The target was TusB, a sulfurtransferase complex subunit from Methylococcales. Its binding site combined a helical face with neighbouring strands and loops.

Target sequence: MGVLHLVSRSPGESLALAQCLERAGASDAVLLLEGGVYAAIKDSVLAPKLAGSMQCVTIHALAPDLRARGIAAEEVIAGVVLIEYEGFVELSILHNPIISWS

Starting minibinder of 76 residues: SRISRAFSLLFALLKPIEDEELYEEYEEIKKEYKKSGEDDSEEIYKKLKKLIRDALKELLAEDGDSLREFFRNNAQ

Predicted complex (target, then binder):
């Protein structure tokens, strides 16, 4: 297992996700959390880049953070894996290192 | 191993949190693990996962900057 990339800022807020996707490699995982979950919405400006990146890296979004922001699962880009905190724990154990992008 | 990785991750998470109850739980699991003699105990792993979850939740609840400071920002 590769690197776990954490992205906590929305695309309107920072370049974090775009930079992360340029660097993420095979066997890496990306977790969108906090404000970063807004990137997972179907109308996101980065939706095409996310779809392209899914060929090499699995994109996750933290379901508690989606719920806190009123984002329904139906609004999320197909292929993004919705996970609970238990899934976050699993990713954190299975990947090394863990890198935060902001 | 998954258990060794889980202990290492949990220890790193507990440092910034400074929560005595979580730290005491960590020490109890560590003692239990040493007594078990098992290198890969499902029971120990399950306990470690629960405690990591609690630590992650607490770290994220403090403020938005704690996560970034703990998980080193990528400079490349």
């Amino acid at each position: 297992m590769g690197v776990l990339h954490l992205v906590s800022r929305s695309p309107g807020e920072s370049l974090a996700l775009a930079q992360c996707l340029e660097r993420a490699g095979a066997s890496d995982a990306v977790l969108l959390l906090e404000g970063g979950v807004y990137a997972a919405i179907k109308d996101s400006v980065l939706a095409p880049k996310l779809a392209g990146s899914m060929q090499c890296v699995t994109i996750h979004a933290l379901a508690p953070d989606l719920r806190a922001r009123g984002i329904a699962a139906e609004e999320v880009i197909a292929g993004v894996v919705l996970i609970e905190y238990e899934g976050f724990v699993e990713l954190s154990i299975l990947h090394n290192p863990i890198i935060s992008w902001s | 191993s998954r258990i060794s990785r889980a202990f290492s991750l949990l220890f790193a998470l507990l440092k910034p949190i400074e929560d005595e109850e979580l730290y005491e739980e960590y020490e109890e699991i560590k003692k239990e693990y040493k007594k078990s003699g098992e290198d890969d105990s499902e029971e120990i792993y399950k306990k470690l996962k629960k405690l990591i979850r609690d630590a992650l939740k607490e770290l994220l609840a403090e403020d938005g900057d704690s996560l970034r400071e703990f998980f080193r920002n990528n400079a490349q």

Initially, binder helix 3 lay along target Tyr85 to Ile93, helix 1 met target Ser92 to Asn96, and helix 4 reached target Leu6 and Ile98. All structures and binding effects described here were computed rather than observed.

The first candidate carried Ser41Leu, at a helix 3 position without steady target contact. It was predicted to form a stronger interaction than the starting design and became the running best. Leu41 made no steady contact either, so the interface did not explain the gain; leucine's greater helix propensity may have helped.

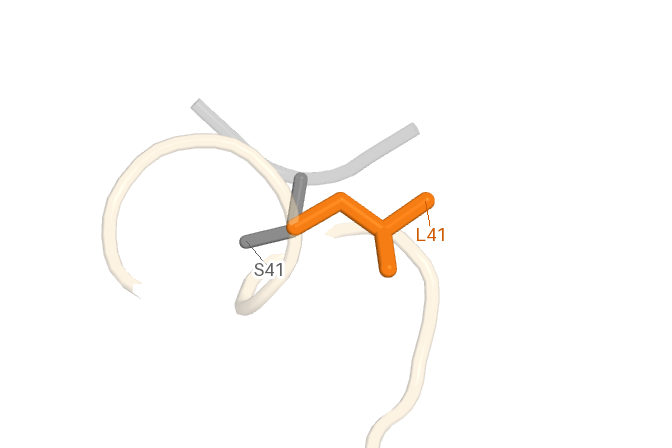
Ser41Leu is shown with the old side chain gray and the new orange; target residues, blue in other close-ups, are too distant to appear. Here and below, any dashes link polar atoms that lie close in one sampled model; the text counts only contacts that most of the models share.

Leu56Met+Lys57Ile+Gln76Asn changed residues resting, respectively, on target Phe88 and Val89, on Tyr85, and on Pro97. The binder was predicted to bind less readily and was set aside. The replacements kept those partners, but binder Arg53 lost target Tyr85 and Val89, and binder Leu60 lost target Leu33. These losses may have outweighed new contacts from helix 4.

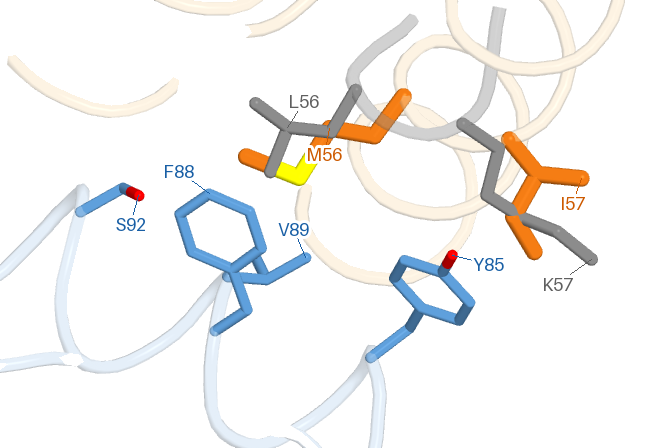
Leu56Met and Lys57Ile are shown with target Tyr85, Phe88, Val89 and Ser92.

Gly64Glu replaced a loop glycine that grazed target Glu34. This candidate was predicted to stick far worse than the running best. Glu64 found no steady partner, and binder Leu60 and Arg68 lost target Leu33 and Ser102, respectively. The new carboxylate may have been repelled by target Glu34, or the loop may have needed glycine's flexibility.

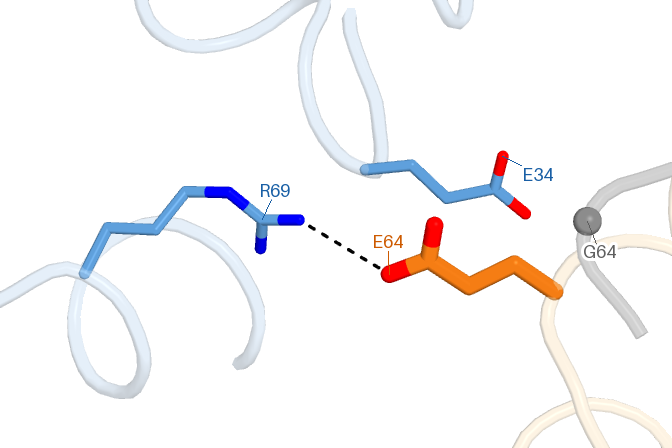
Gly64Glu is shown with target Glu34 and Arg69.

Leu56Met+Asp65Gly+Arg68Val altered the leucine on target Phe88 and Val89, a loop aspartate salt-bridged to target Arg9, and a helix 4 arginine that touched target Ser102 but lay near that same positive Arg9. The modelled binder engaged the target more tightly, and all three substitutions were carried forward. Met56 kept its partners and Gly65 gave up the bridge. Val68 settled against target Ser8, Leu33 and Glu34, with a backbone hydrogen bond to target Ser100, while binder Ser66 and Leu67 gained target Glu34 and Phe88, respectively. Removing a bulky, repelled side chain plausibly let helix 4 sit closer, although no substitution was isolated.

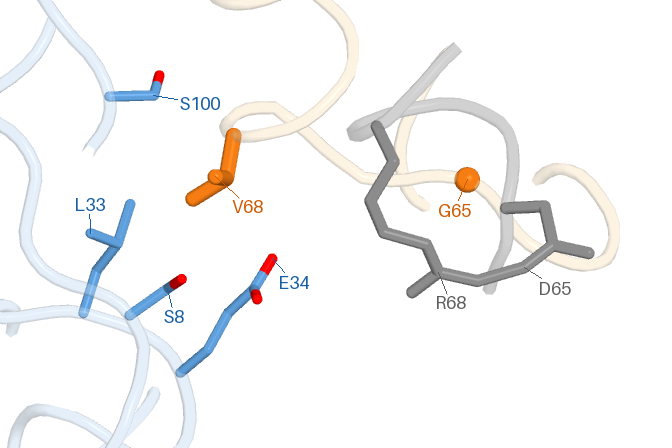
Arg68Val and Asp65Gly are shown with target Ser8, Leu33, Glu34 and Ser100, the old binder laid onto the new pose.

In Arg2Asn+Leu60Ala+Ala75Pro, the outgoing arginine had touched target Leu94, the leucine target Tyr85, and the alanine nothing consistently. Once these substitutions were introduced, the predicted interaction strengthened, giving a new running best. Asn2 lay against target Ile93, while Ala60 only brushed target Tyr85, which binder Met56 now reached. Binder Leu67 and Val68 gained backbone hydrogen bonds to target Glu34, suggesting that the benefit came from a better fit of other residues.

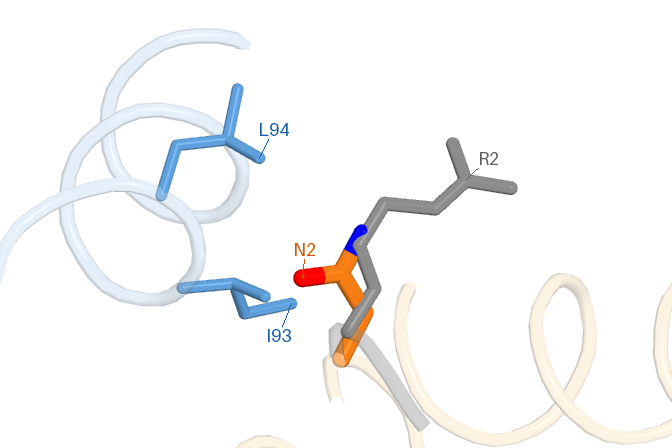
Arg2Asn is shown with target Ile93 and Leu94.

Phe71Trp enlarged the helix 4 ring lying among target Leu6, Phe88 and Ile98. The computed interaction was weaker than that of the running best. Trp71 retained these partners, but binder Val68 lost its backbone bond to target Glu34, perhaps because the larger ring shifted the helix.

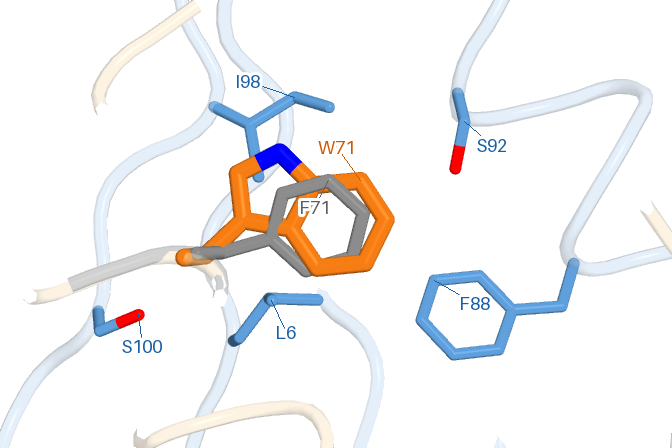
Phe71Trp is shown with target Leu6, Phe88, Ser92, Ile98 and Ser100.

Lys49Leu+Arg53Gln+Phe71Leu changed that same ring and two helix 3 residues: the lysine lay on target Val89 and Ile93 and paired with Glu90, while the arginine lay on target Tyr85 and paired with Glu86. The binder was predicted to bind far less readily. Leu49 and Gln53 preserved the packing but not the salt bridges, Leu71 fell short of target Ile98, and binder Val68 lost its backbone bonds. Both lost charge pairing and poorer hydrophobic filling probably contributed.

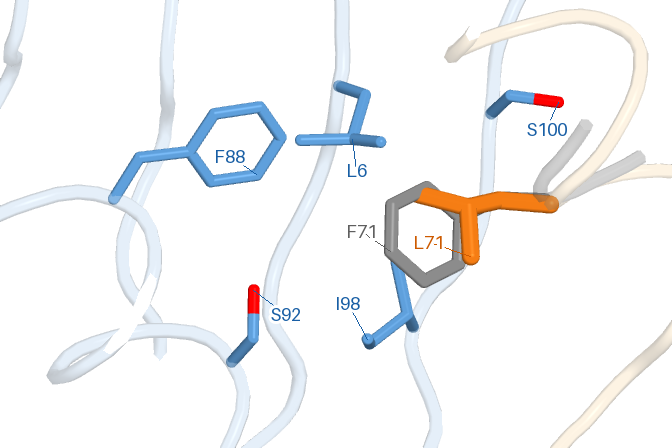
Phe71Leu is shown with target Leu6, Phe88, Ser92, Ile98 and Ser100.

The next candidate was Arg5Met+Tyr45Val+Arg72Trp. Binder Arg5 had hydrogen-bonded to the backbone of target Ser92, Ile93 and His95; binder Tyr45 had touched target Ile93; and binder Arg72 had rested on target Ser100 while bonding to Ser102. It was predicted to stick far worse than the running best. No reliable pose emerged, so the loss could not be traced to particular contacts.

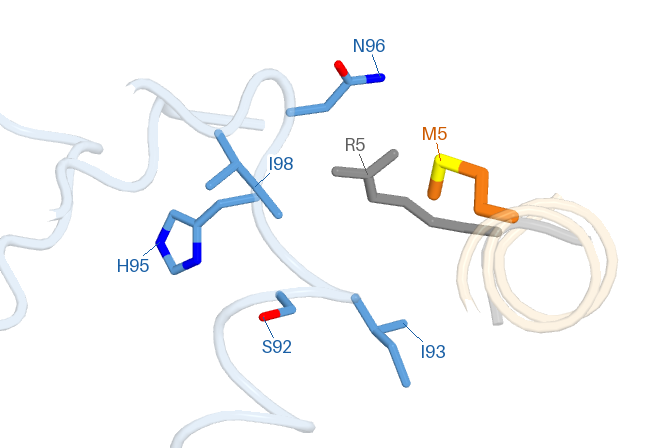
Arg5Met is shown with target Ser92, Ile93, His95 and Asn96, the variant laid onto the earlier pose.

Arg5Leu+Val68Leu+Arg72Gln replaced the same two arginines and the valine against target Ser8, Leu33 and Glu34. This binder was expected to engage far less tightly than the running best. Its placement was again uncertain, leaving lost arginine hydrogen bonds and crowding at binder position 68 as possible explanations only.

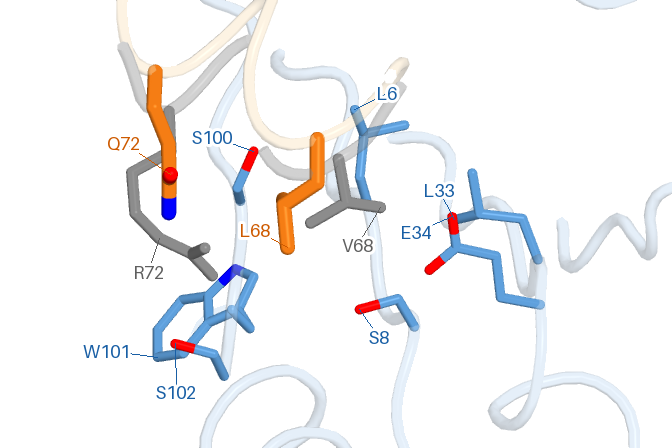
Val68Leu and Arg72Gln are shown with target Ser8, Leu33, Glu34, Ser100 and Ser102.

Arg5Phe+Phe71Tyr+Arg72Lys altered those arginines along with the ring on target Leu6, Phe88 and Ile98. With these substitutions, the predicted interaction weakened greatly. Phe5 touched target Ile98 but made none of arginine's hydrogen bonds, Tyr71 left target Leu6 and bonded to Ser92, and Lys72 paired with target Glu34. The new contacts apparently could not compensate for those surrendered.

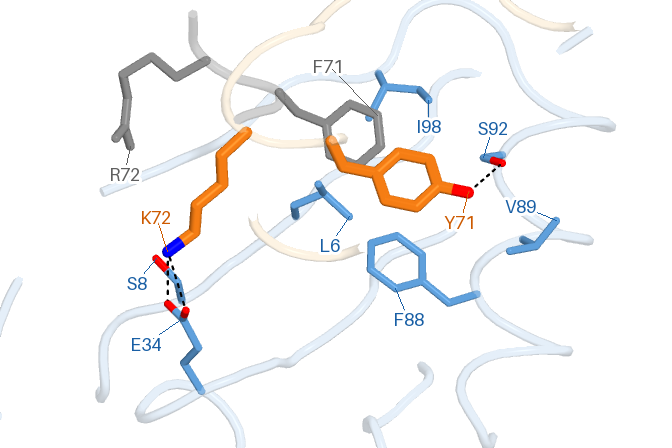
Phe71Tyr and Arg72Lys are shown with target Leu6, Glu34, Phe88, Ser92 and Ile98.

Met56Trp+Leu67Trp+Phe71Trp changed three binder residues that all touched target Phe88. The modelled interaction was far weaker than that of the running best. Trp56 lay on target Phe88 and Ser92, Trp67 moved to target Leu6, and Trp71 kept only target Ile98. The backbone bonds to target Glu34 disappeared, suggesting that this hydrophobic patch could not accommodate so much bulk.

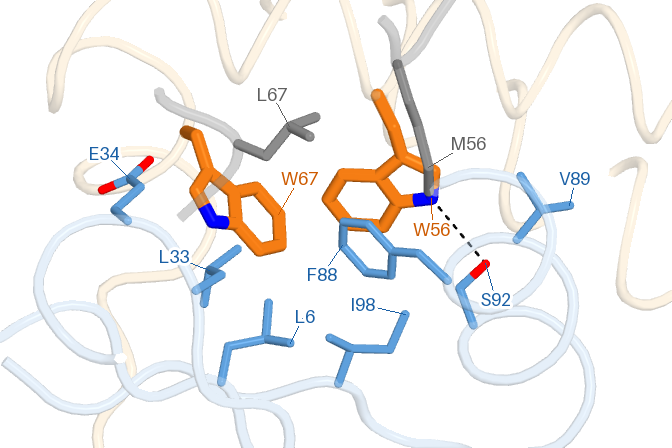
Met56Trp and Leu67Trp are shown with target Leu6, Glu34, Phe88, Val89 and Ser92.

Arg5Ala+Ile52Thr+Met56Leu replaced the arginine bonded to the target backbone, an isoleucine on target Val89, and the methionine spanning target Tyr85, Phe88 and Val89. The binder was predicted to bind less readily. Ala5 had no lasting contact, and target Val89 was kept by Thr52 but lost by Leu56. The missing hydrogen bonds were a likely cause, though inseparable from the packing changes.

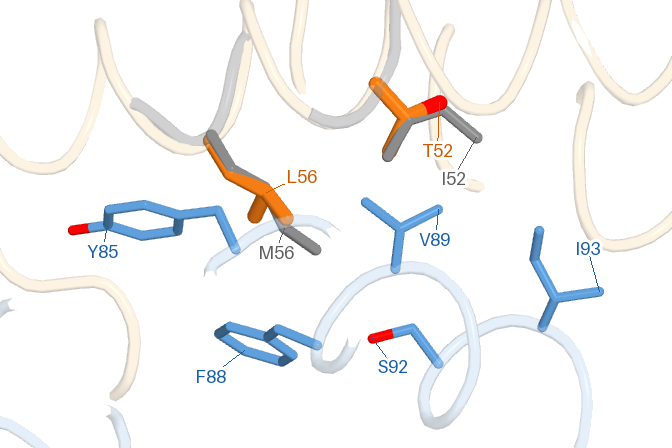
Met56Leu and Ile52Thr are shown with target Tyr85, Phe88 and Val89.

Leu9Asp+Ala60Ile+Phe71Met affected a helix 1 leucine on target Ser92, the alanine skimming target Tyr85, and the ring among target Leu6, Phe88 and Ile98. The candidate was predicted to stick far worse than the running best, and it could not be placed with confidence. A charge at a packing position and the loss of the ring were both plausible liabilities.

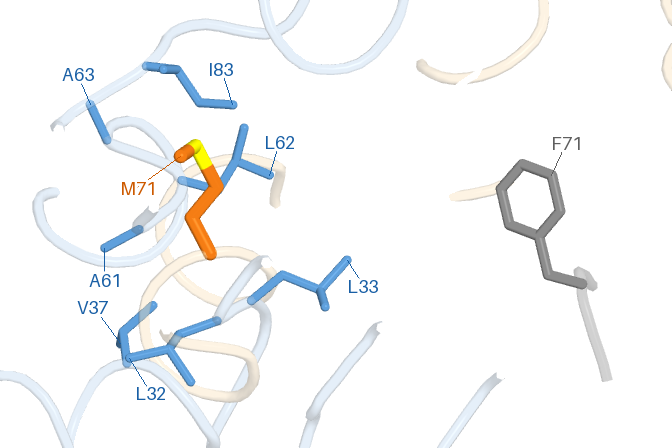
Phe71Met is shown with target Leu32, Leu33, Val37 and Ile83, the variant laid onto the earlier pose.

Arg53Gln+Ala60Leu+Val68Ala changed the arginine paired with target Glu86, the alanine near target Tyr85, and the valine on target Ser8, Leu33 and Glu34. The modelled binder engaged about as tightly as the running best, which was retained. Gln53 hydrogen-bonded to target Glu86, Leu60 rested on target Tyr85, and Ala68 lost valine's packing but kept the backbone bonds. Gains and losses may have balanced.

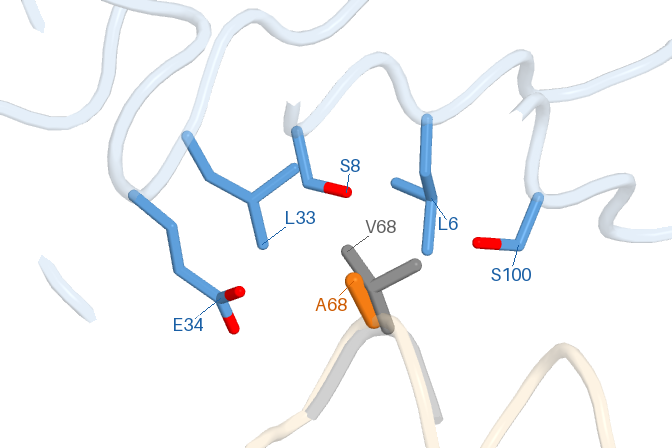
Val68Ala is shown with target Ser8, Leu33, Glu34 and Ser100.

Lys49Gly removed the side chain that crossed target Val89 and Ile93 and paired with Glu90. The predicted interaction weakened sharply. Gly49 made only glancing contacts, and binder Arg53 also lost its salt bridge to target Glu86. Lysine probably supplied both packing and charge, while glycine may additionally have loosened helix 3.

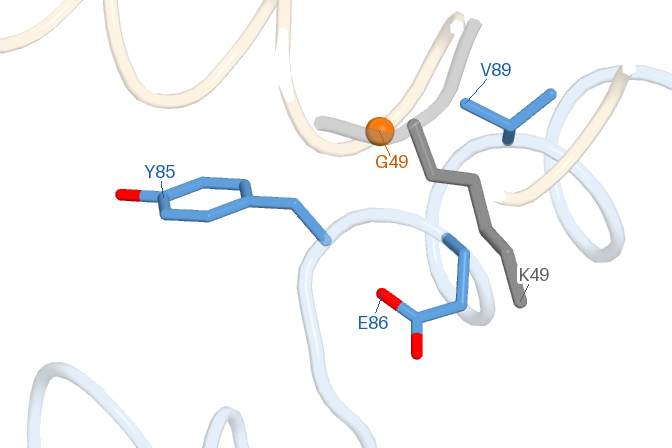
Lys49Gly is shown with target Tyr85, Glu86 and Val89, the old binder laid onto the new pose.

Tyr45Phe removed the hydroxyl from a ring resting on target Ile93. The computed interaction roughly matched that of the running best, and the substitution was not adopted. Phe45 kept the same contact, suggesting that the hydroxyl contributed little.

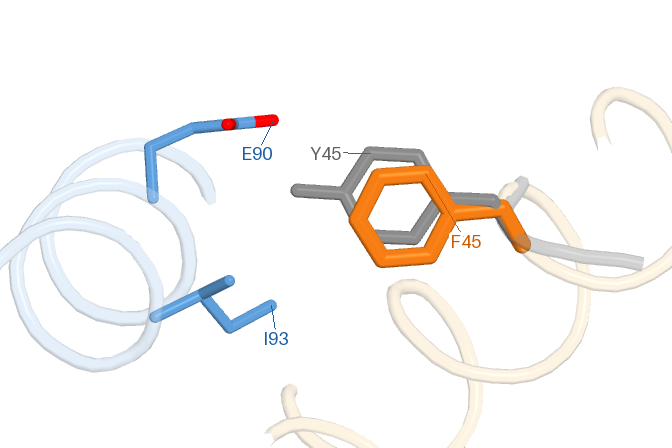
Tyr45Phe is shown with target Glu90 and Ile93.

Arg5Gln+Arg53Met+Met56Ile replaced the arginines bonded to the target backbone and to target Glu86, together with the methionine on target Tyr85, Phe88 and Val89. The binder was predicted to bind less readily. Gln5 merely touched target Ile93, Met53 added packing on target Val89 but formed no salt bridge, and Ile56 lost target Val89. Glutamine seemed unable to reproduce arginine's hydrogen bonding, although its effect was not isolated.

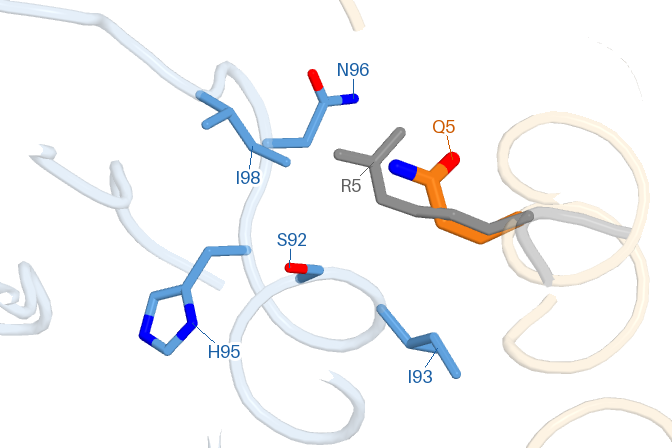
Arg5Gln is shown with target Ser92, Ile93, His95 and Asn96.

The best design overall was therefore the fifth candidate, which had accumulated Arg2Asn+Ser41Leu+Leu56Met+Leu60Ala+Asp65Gly+Arg68Val+Ala75Pro. It was predicted to bind far better than the starting design, with a confidently modelled interface.

Its sequence was: SNISRAFSLLFALLKPIEDEELYEEYEEIKKEYKKSGEDDLEEIYKKLKKLIRDAMKELAAEDGGSLVEFFRNNPQ

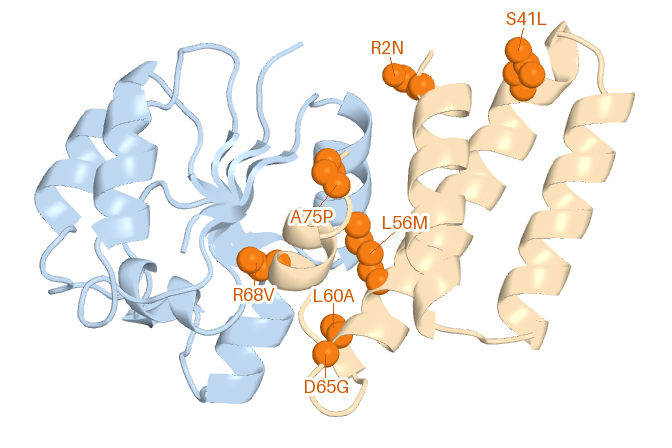
The final complex is shown with the target pale blue, the binder pale orange, and side chains differing from the start as orange spheres.

Taken together, the predictions favored a binder that covered the target's hydrophobic patch while satisfying the polar groups around it. On helix 3, this meant Lys49 reaching over target Val89 and Ile93 to Glu90, supported by aliphatic side chains at binder positions 52 and 56. Binder position 45 accepted tyrosine or phenylalanine, and position 53 appeared to accept either arginine or glutamine as a partner for target Glu86. On helix 1, they favored Arg5 bonding to the target backbone: every candidate lacking it fared worse, although each also carried other substitutions.

On helix 4, the predictions favored phenylalanine at position 71 among target Leu6, Phe88 and Ile98, a small residue at binder position 68 with backbone bonds to target Glu34 and Ser100, and, less certainly, binder Arg72 beside target Ser102. They disfavored tryptophan in the hydrophobic patch, glutamate at binder position 64 near target Glu34, and stripping the side chain from binder position 49.